Editing a nanobody against riboflavin synthase subunit alpha

The starting design was a 123-residue nanobody set against riboflavin synthase subunit alpha from Glaesserella parasuis, which it met with all three CDR loops and part of its framework. All structures and outcomes here came from computation, and none was measured by experiment. Residues are numbered sequentially along each chain, not by an antibody scheme.

Target sequence: MDSYYRHNGDLKEITKDVGLTVWIVAKTLEQLNLSPNWASYKERAETGLKGDWAENEFKRLVPSAIDMNMQYQMNNPRFDFVVNNKEIDVKYSSVRKVRGSNQYALRYDPDNLPDFFCLFASDDEVEKSDGPPSGYRILLLPREILPKNKTQVNINSDPDNKRASSTMYWDFAVEPAALSALLENI

Starting design: QVQLQESGGGLVQAGSSLRLACAATGSISSKSPMGWYRQAPGKQRGMVAIITSGGVTLYADSVKGRFTISRDNAKNTVYLQMNSLKPEDTATYYCHAGVRSSGSRYAAASSYWGQGTQVTVSS

Predicted structure:
């Protein structure tokens, strides 16, 4: 309460002041019938909050994962996690409409590939930015499926689309509840 | 339900070739992705080669150029042709198949594994 008034409802300043995650602070303010000011968090939400959610969800789903951010300086990890001696980089993609079809994007550095990407493919479009995604699917993509002459692949959101060359990426779809067991056994 | 049966393993000298086969029986489609994984004693299981539902083939860097995965859809059988074998190729080789239920919300496939076939490469 005191932090809310000191910072005029600014979520970034309140989270710094109280040391809680932005989701907890925003939910607490809502329960207290106070309006959060998302202005400073909008810029961060465009670049970081969805990715932060995906990494935290991965840790929740795969408790055995070794978090490389805790073992190296936070701003420069080569990959996010190690599971069963495999390098895992966690990615998040909102769905986008491109030329009449819904697609996901995975951006990567072809010269610095982890063993796997764990792509959280959200049911939400980019413009819906508040809170966790309303639903998602997981693609556990081995580095070998990614072209080395590109920095991005696009994935049609329909796993049964016979006309899309990207449909093969859905061969690597994993139920959230099965993710930990799969990673421990491959 | 799917069952996978590997065959073709054995003991060979370095530089030799072997051909592994994995016969699939049960409720499996010719479009199911299939592949080969291997595990040496004390090591983690690792991907060797995968053939995707679209026919695209993937290879671990350590075997690229020496191993070839192929599929015979009429027999529901996947092959791994292993040429120029090295002692570090020594492992138990496991066949894997992914079988996806149509219309699944998660699009996720059920994983099926074979019992494994031993490949030993002596120097």
């Amino acid at each position: 309460m005191d932090s809310y008034y000191r910072h005029n409802g600014d979520l970034k300043e309140i989270t710094k002041d109280v040391g809680l995650t932005v989701w907890i602070v925003a939910k607490t303010l809502e329960q207290l019938n106070l309006s959060p000011n998302w202005a400073s968090y909008k810029e961060r939400a465009e670049t970081g909050l969805k990715g932060d959610w995906a990494e935290n969800e991965f840790k929740r789903l795969v408790p055995s994962a070794i978090d490389m951010n805790m073992q190296y300086q936070m701003n420069n990890p080569r990959f996010d996690f190690v599971v069963n001696n495999k390098e895992i980089d966690v990615k998040y993609s909102s769905v986008r409409k491109v030329r009449g079809s819904n697609q996901y994007a995975l951006r990567y550095d072809p010269d610095n590939l982890p063993d796997f990407f764990c792509l959280f493919a959200s049911d939400d479009e980019v413009e819906k930015s508040d809170g966790p995604p309303s639903g998602y699917r997981i693609l556990l993509l081995p580095r070998e499926i990614l072209p080395k002459n590109k920095t991005q692949v696009n994935i049609n959101s329909d796993p049964d689309n016979k006309r899309a060359s990207s449909t093969m990426y859905w061969d690597f779809a994993v139920e959230p509840a099965a993710l930990s067991a799969l990673l421990e056994n491959i | 339900q799917v069952q996978l049966q590997e065959s073709g393993g054995g003991l060979v000298q370095a530089g030799s070739s072997l051909r592994l086969a994995c016969a699939a029986t049960g409720s499996i489609s010719s479009k199911s992705p299939m592949g080969w994984y291997r595990q040496a004693p004390g090591k983690q299981r690792g991907m060797v080669a995968i053939i995707t539902s679209g026919g695209v083939t993937l290879y671990a860097d350590s075997v690229k150029g020496r191993f070839t995965i192929s599929r015979d859809n009429a027999k529901n059988t996947v092959y791994l042709q292993m040429n120029s074998l090295k002692p570090e190729d020594t492992a138990t080789y496991y066949c894997h198949a992914g079988v996806r239920s149509s219309g699944s919300r998660y699009a996720a496939a059920s994983s099926y594994w074979g019992q494994g076939t031993q490949v030993t490469v002596s120097s």

The binder's CDR1 and CDR2 lay over a helical patch of the target containing Met168, Asp171 and Phe172, and its Leu58 rested on target Glu144 and Ile145. CDR3 spread across target Asp123, Arg137, Pro159, Asp160, Trp170, Glu175 and Pro176. In the framework, Gln44 and Arg45 hydrogen-bonded to target Asn84 and Lys86, Met47 lay against target Glu144, and Trp113 against target Ile186.

The first design changed glycine 54 to arginine in CDR2, and tyrosine 106 to glycine and alanine 107 to valine in CDR3. Gly54 had made no lasting contact, Tyr106 had covered target Arg137, Glu175 and Pro176, and Ala107 had touched target Pro159 and Trp170. Modelling suggested that these edits enhanced recognition of the target, and the design became the running best. Arg54 hydrogen-bonded to target Thr167 and the backbone of Lys162 and Ala164, and lay along Met168. Val107 moved against target Arg137, Gly106 only grazed it, and binder Ile50 left target Phe172. The arginine's long polar reach may have outweighed the lost aromatic contacts, though no edit was tested alone.

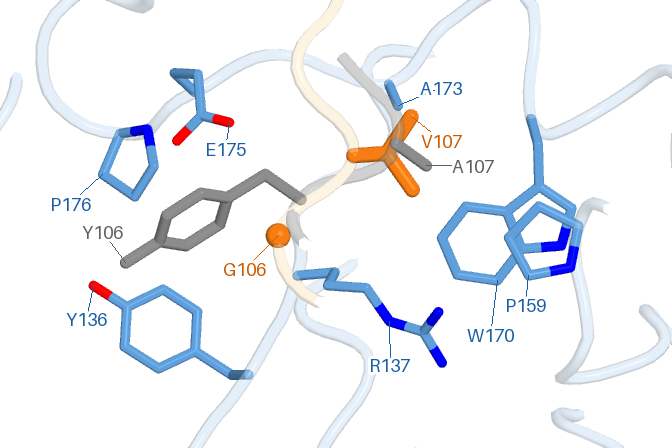
Alanine 107 to valine and tyrosine 106 to glycine near target Arg137, Trp170 and Glu175, with old side chains gray, new ones orange and target residues blue. Here and below, any dashes link polar atoms that lie close in one sampled model; the description keeps to bonds found in a majority of the models.

The next design changed alanine 108 to isoleucine, alanine 109 to serine and serine 110 to tyrosine, all in CDR3. Ala108 had made a backbone hydrogen bond to target Glu175, Ala109 had brushed target Ala173, and Ser110 had no stable partner. The prediction placed it far below the running best. No reliable binding arrangement emerged, so there were no contacts to read. Enlarging three consecutive residues may have crowded the loop.

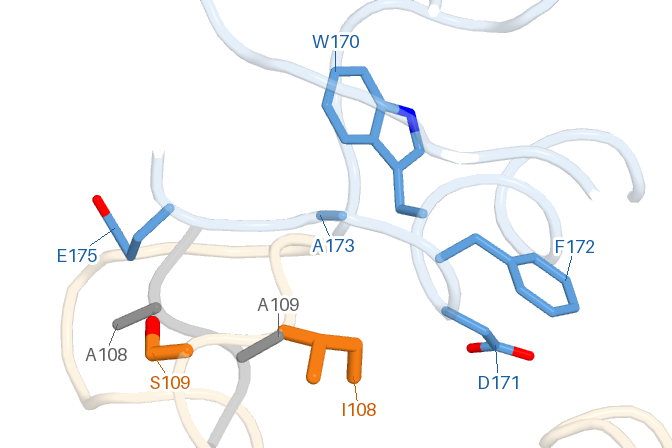
Alanine 108 to isoleucine and alanine 109 to serine, overlaid on the earlier pose beside target Ala173 and Glu175.

Proline 33 to isoleucine in CDR1 was then combined with serine 53 to phenylalanine in CDR2 and serine 102 to leucine in CDR3. Pro33 had rested on target Asp171, Ser53 had hydrogen-bonded to it through both backbone and side chain, and Ser102 had skimmed target Asp160. This binder was predicted to underperform the running best by a wide margin, and could not be placed with confidence. Phenylalanine lacks serine's hydroxyl, so it plausibly deprived Asp171 of a polar partner.

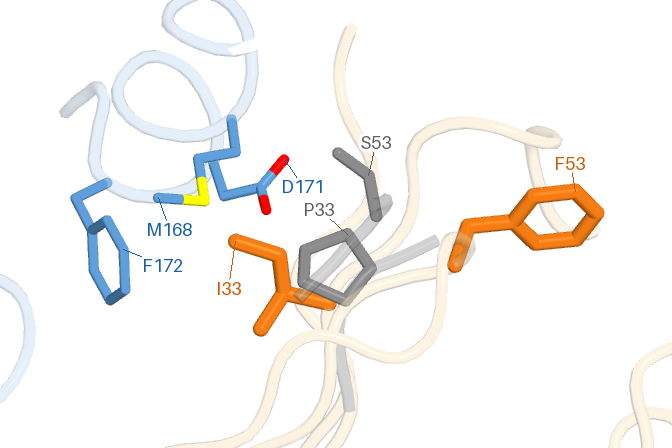
Proline 33 to isoleucine and serine 53 to phenylalanine, overlaid on the earlier pose near target Met168, Asp171 and Phe172.

Another design changed arginine 54 to serine, arginine 105 to glutamate and valine 107 to tryptophan. Arg54 had bonded to target Lys162, Ala164 and Thr167, Arg105 in CDR3 had formed a salt bridge with target Asp123, and Val107 had touched target Arg137. The model indicated that the edits hindered recognition. Trp107 found a hydrophobic site among target Leu140, Phe172, Leu182 and Ile186, with backbone bonds to Asp171 and Ala173. Ser54 and Glu105, however, made only glancing contact. Losing both arginines' bonds on an acidic surface probably cost more than the tryptophan gained.

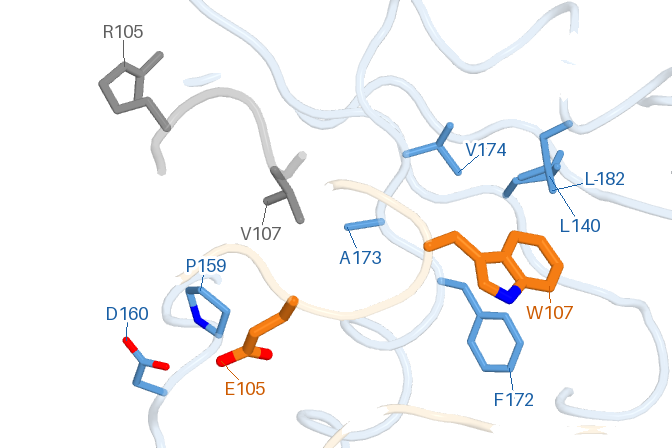
Valine 107 to tryptophan and arginine 105 to glutamate near target Leu140, Phe172 and Leu182, with the old binder overlaid on the new pose.

Threonine 52 to alanine in CDR2 came next, with arginine 100 to lysine and serine 102 to lysine in CDR3. Thr52 had lain against target Met168, Arg100 had bonded to the target's Pro159 backbone and paired with Asp160, and Ser102 had been at the edge of Asp160. The design was computed to fall far below the running best, with no dependable pose. Added positive charge was evidently not enough. Lysine may have been unable to bridge two partners as arginine's broad guanidinium group did, though the other edits could also have been responsible.

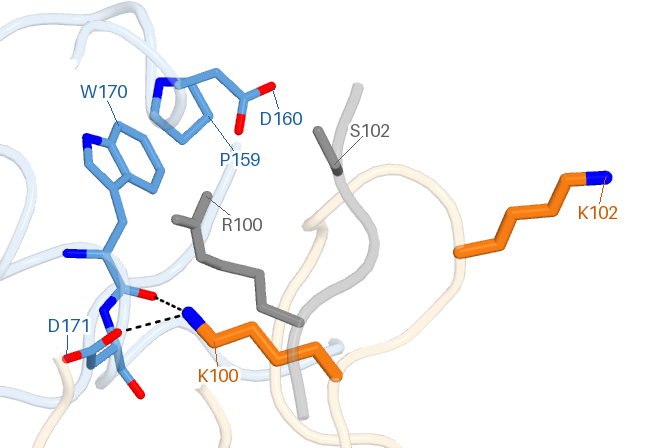
Arginine 100 to lysine and serine 102 to lysine near target Pro159, Asp160 and Asp171.

The following design changed leucine 58 to tyrosine, glycine 103 to aspartate and alanine 108 to leucine. Leu58 in CDR2 had sat on target Glu144 and Ile145, while the backbones of Gly103 and Ala108 had bonded to target Asp160 and Glu175, respectively. Its predicted binding fell far short of the running best. The pose shifted, with Tyr58 against target Ile145, Met168 and Phe172, and Leu108 on target Val174 with backbone bonds to Ala173 and Glu175. Binder Pro33 left target Asp171, and Asp103 held no contact. Repulsion from target Asp160 may have offset the new packing.

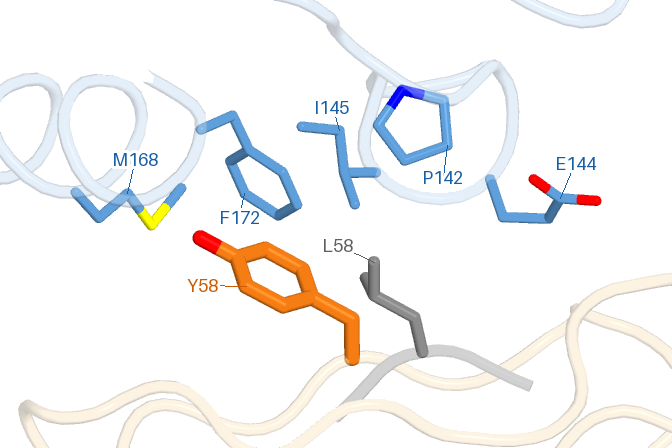
Leucine 58 to tyrosine among target Glu144, Ile145, Met168 and Phe172.

Leucine 58 to tyrosine and alanine 108 to leucine were tried again, now with proline 33 to isoleucine. The original residues had contacted target Glu144 and Ile145, Glu175, and Asp171, in that order. Modelling suggested severely hindered recognition and gave no trustworthy pose. Since Gly103 was intact, the aspartate could not be the only liability across these two designs. Three larger side chains may have been too much to seat together.

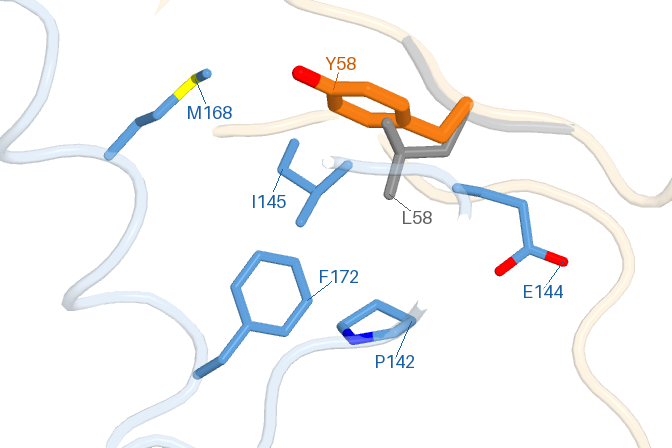
Leucine 58 to tyrosine, overlaid on the earlier pose near target Glu144, Ile145 and Phe172.

Valine 56 to alanine in CDR2 was combined with leucine 58 to lysine and arginine 100 to leucine. Val56 had touched target Met168, Leu58 had touched target Glu144 and Ile145, and Arg100 had held target Pro159 and Asp160. The prediction put this design far beneath the running best and left its placement uncertain. The edits likely thinned the hydrophobic face of CDR2 while removing a charged anchor from CDR3.

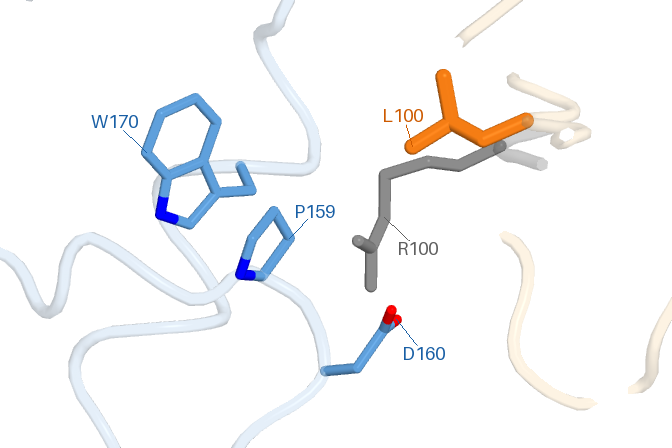
Arginine 100 to leucine, overlaid on the earlier pose near target Pro159, Asp160 and Trp170.

A further design changed lysine 31 to isoleucine in CDR1, proline 33 to isoleucine and arginine 105 to leucine. Lys31 had no regular contact, Pro33 had met target Asp171, and Arg105 had paired with target Asp123. It was expected to bind far less well than the running best, and no credible complex emerged. Every design with Ile33 had now ended this way, making it a suspect, although leucine also could not replace the salt bridge.

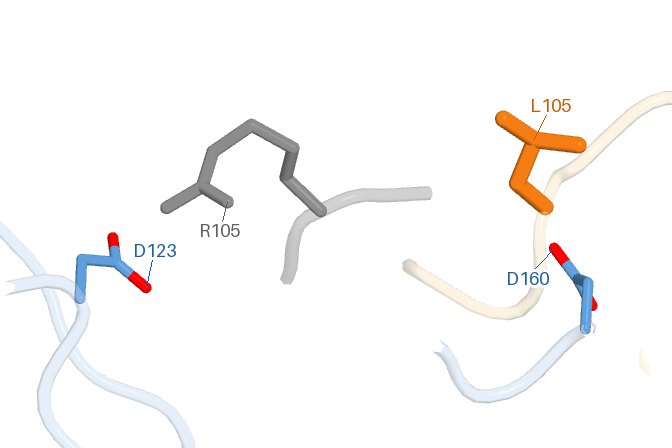
Arginine 105 to leucine, overlaid on the earlier pose near target Asp123 and Asp160.

Arginine 105 to leucine was next paired with valine 56 to arginine and leucine 58 to alanine. These positions had contacted target Asp123, Met168, and Glu144 and Ile145, respectively. The model pointed to much poorer recognition. Arg56 bonded to the target's Ile145 backbone and lay on Ile145 and Met168, Ala58 kept leucine's partners, and Leu105 merely brushed target Arg137. Binder Ile50 and Ala109 gained contacts, so the contacts did not readily explain so large a drop. The lost salt bridge and smaller side chain at 58 were possible causes.

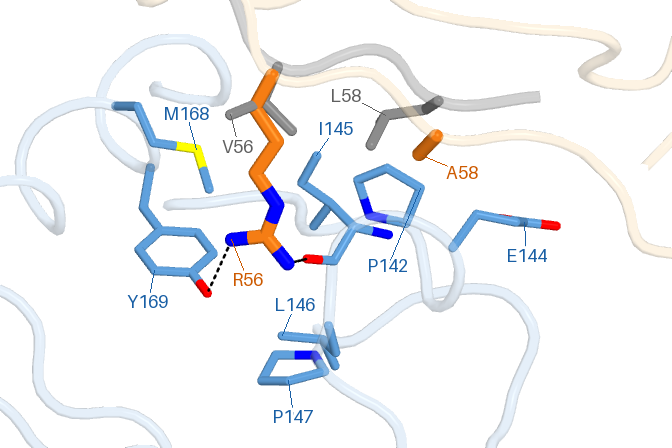
Valine 56 to arginine and leucine 58 to alanine near target Glu144, Ile145 and Met168.

The next edits were proline 33 to leucine, tyrosine 59 to phenylalanine in CDR2 and glycine 103 to glutamate. Pro33 had rested on target Asp171, Tyr59 had grazed target Glu144, and Gly103 had bonded to target Asp160. The design was computed to rank below the running best. Leu33 reached target Phe172 as well as Asp171, and Phe59 behaved like the tyrosine. Glu103 lost the backbone bond, as Asp103 had, suggesting that an acid was unwelcome near target Asp160 or that the loop needed glycine's flexibility.

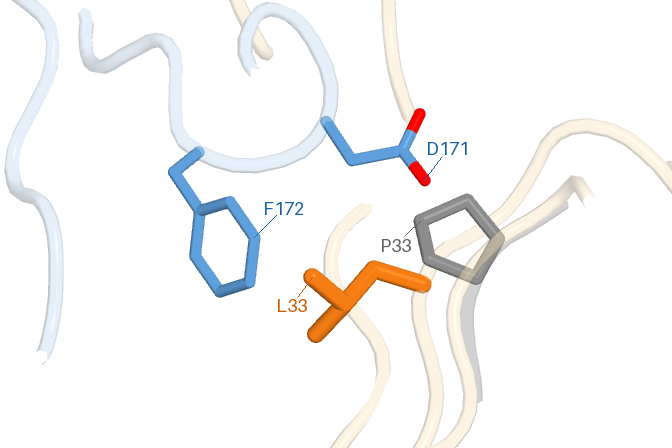
Proline 33 to leucine beside target Asp171 and Phe172.

Proline 33 to alanine and leucine 58 to valine were then tried with glycine 106 to tyrosine, a reversion. Pro33 had touched target Asp171, Leu58 target Glu144 and Ile145, and Gly106 only the edge of target Arg137. This binder was predicted to underperform the running best. Ala33 and Val58 kept the same partners, and Tyr106 recovered target Arg137, Glu175 and Pro176. Binder Ile50 and Thr52 reached target Phe172, while Gln44 traded its bond to target Asn84 for contact with Asn85. The contacts offered no clear cause, though the smaller side chains may have fitted more loosely.

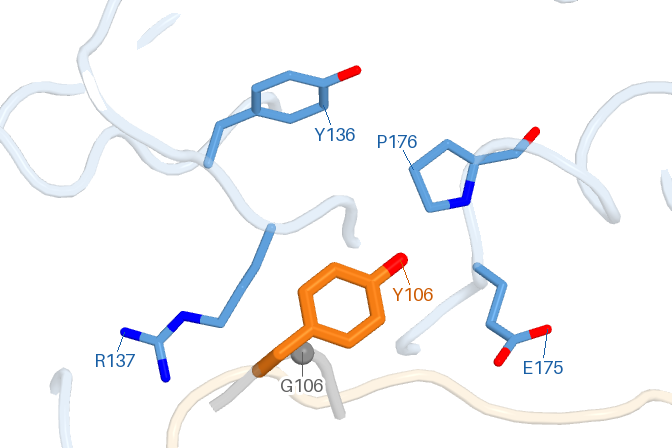
Glycine 106 to tyrosine near target Arg137, Glu175 and Pro176.

Another design changed lysine 31 to isoleucine, proline 33 to valine and alanine 108 to isoleucine. Lys31 had been free of steady contact, Pro33 had lain on target Asp171, and Ala108 had bonded to target Glu175. Modelling suggested enhanced recognition, and this became the running best, with all three edits carried forward. The pose shifted. Val33 touched target Asp171 and Phe172, and Ile108 lay on target Val174 while pairing its backbone with those of Ala173 and Glu175. Ile31 remained unengaged. Binder Ser53 lost its backbone bond to target Asp171, but Ser32 gained a bond to that residue's backbone, and Ile50 returned to target Phe172.

Valine may have been compact enough to fit at 33, and the strand-like pairing at 108 may have steadied CDR3. Yet Leu33 and Leu108 had made the same contacts in poorer designs, and Ile31 and Ile108 had each appeared in one, so the credit belonged to the combination.

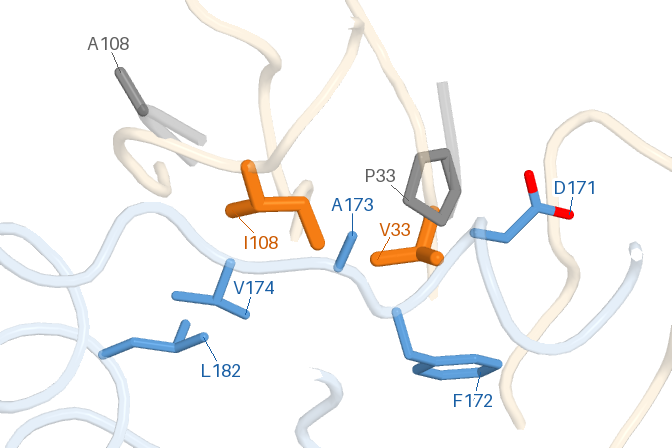
Alanine 108 to isoleucine and proline 33 to valine near target Asp171, Phe172 and Val174, with the old binder overlaid on the new pose.

On this background came serine 53 to tyrosine, arginine 54 to histidine and valine 107 to arginine. Ser53 had hydrogen-bonded to target Asp171. Arg54, in the shifted pose, had formed a salt bridge with Asp171 and bonded to the backbone of target Pro159 and Thr167. Val107 had covered target Ala173, Val174 and Glu175. The prediction placed the design below the running best. Tyr53 scarcely reached Asp171, and although His54 still hydrogen-bonded to it, the salt bridges to it from binder positions 54 and 100 were gone. Arg107 paired with target Glu175 but came close to the like charge of Arg137. The weakened network around Asp171 and this repulsion probably both contributed.

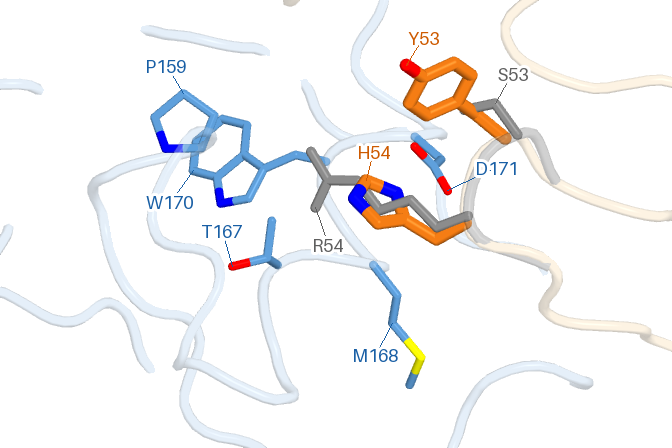
Arginine 54 to histidine and serine 53 to tyrosine near target Thr167, Met168 and Asp171.

Threonine 52 to valine and arginine 54 to isoleucine were combined with serine 111 to leucine in CDR3. Thr52 had hydrogen-bonded to target Asp171 and touched Phe172, Arg54 had engaged target Pro159, Thr167 and Asp171, and Ser111 had skimmed target Leu182. This binder was predicted to trail the running best by a long way. Val52 kept the packing without the hydrogen bond, Ile54 touched only target Met168, and Leu111 settled on target Leu182. Binder Ser53 regained its backbone bond, but hydrophobic contact apparently could not make up for taking two polar side chains away from Asp171.

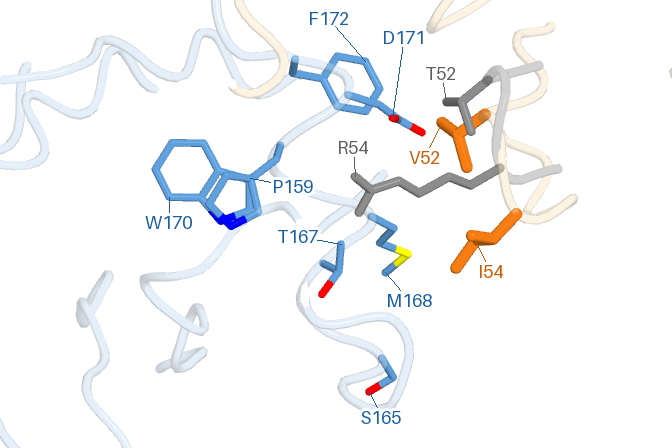
Arginine 54 to isoleucine and threonine 52 to valine near target Met168, Asp171 and Phe172.

The best design overall was the thirteenth, which differed from the start by Ile31, Val33, Arg54, Gly106, Val107 and Ile108. It was predicted to bind far better than the starting design, with a confidently modelled interface.

Final design: QVQLQESGGGLVQAGSSLRLACAATGSISSISVMGWYRQAPGKQRGMVAIITSRGVTLYADSVKGRFTISRDNAKNTVYLQMNSLKPEDTATYYCHAGVRSSGSRGVIASSYWGQGTQVTVSS

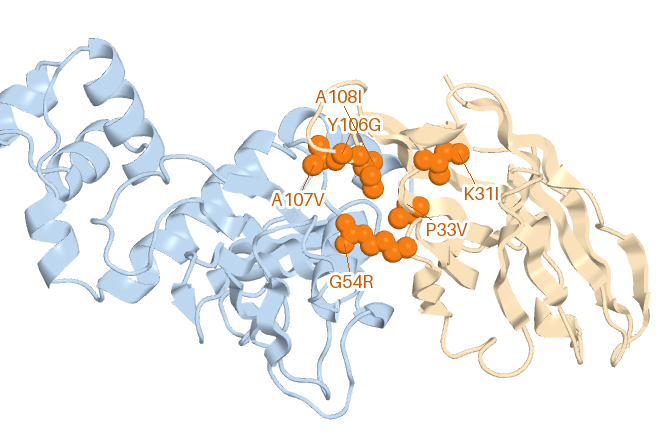
The whole final complex, with the target pale blue, the binder pale orange and side chains that differ from the start as orange spheres.

The predictions favored a binder that surrounded target Asp171 with polar partners: small hydroxyl side chains at 52 and 53, and arginines at 54 and 100. Beside these, they favored medium-sized hydrophobic residues, with Val33 and Ile50 on target Phe172, Val56 on Met168, and Leu58 on Pro142, Glu144, Ile145 and Phe172. In CDR3 they favored Val107 and Ile108 along the target's Ala173 to Glu175 loop, with backbone pairing at 108. Framework Gln44, Met47 and Trp113 completed the interface.

The predictions disfavored designs that replaced the binder's arginine at 54, 100 or 105, although Arg105 had no steady contact in the final pose. They also disfavored those with an acid at 103, an aromatic at 53, isoleucine at 33, or a substitute for leucine at 58. Because the edits always came in threes, these preferences were inferred from combinations and were not established for any position alone.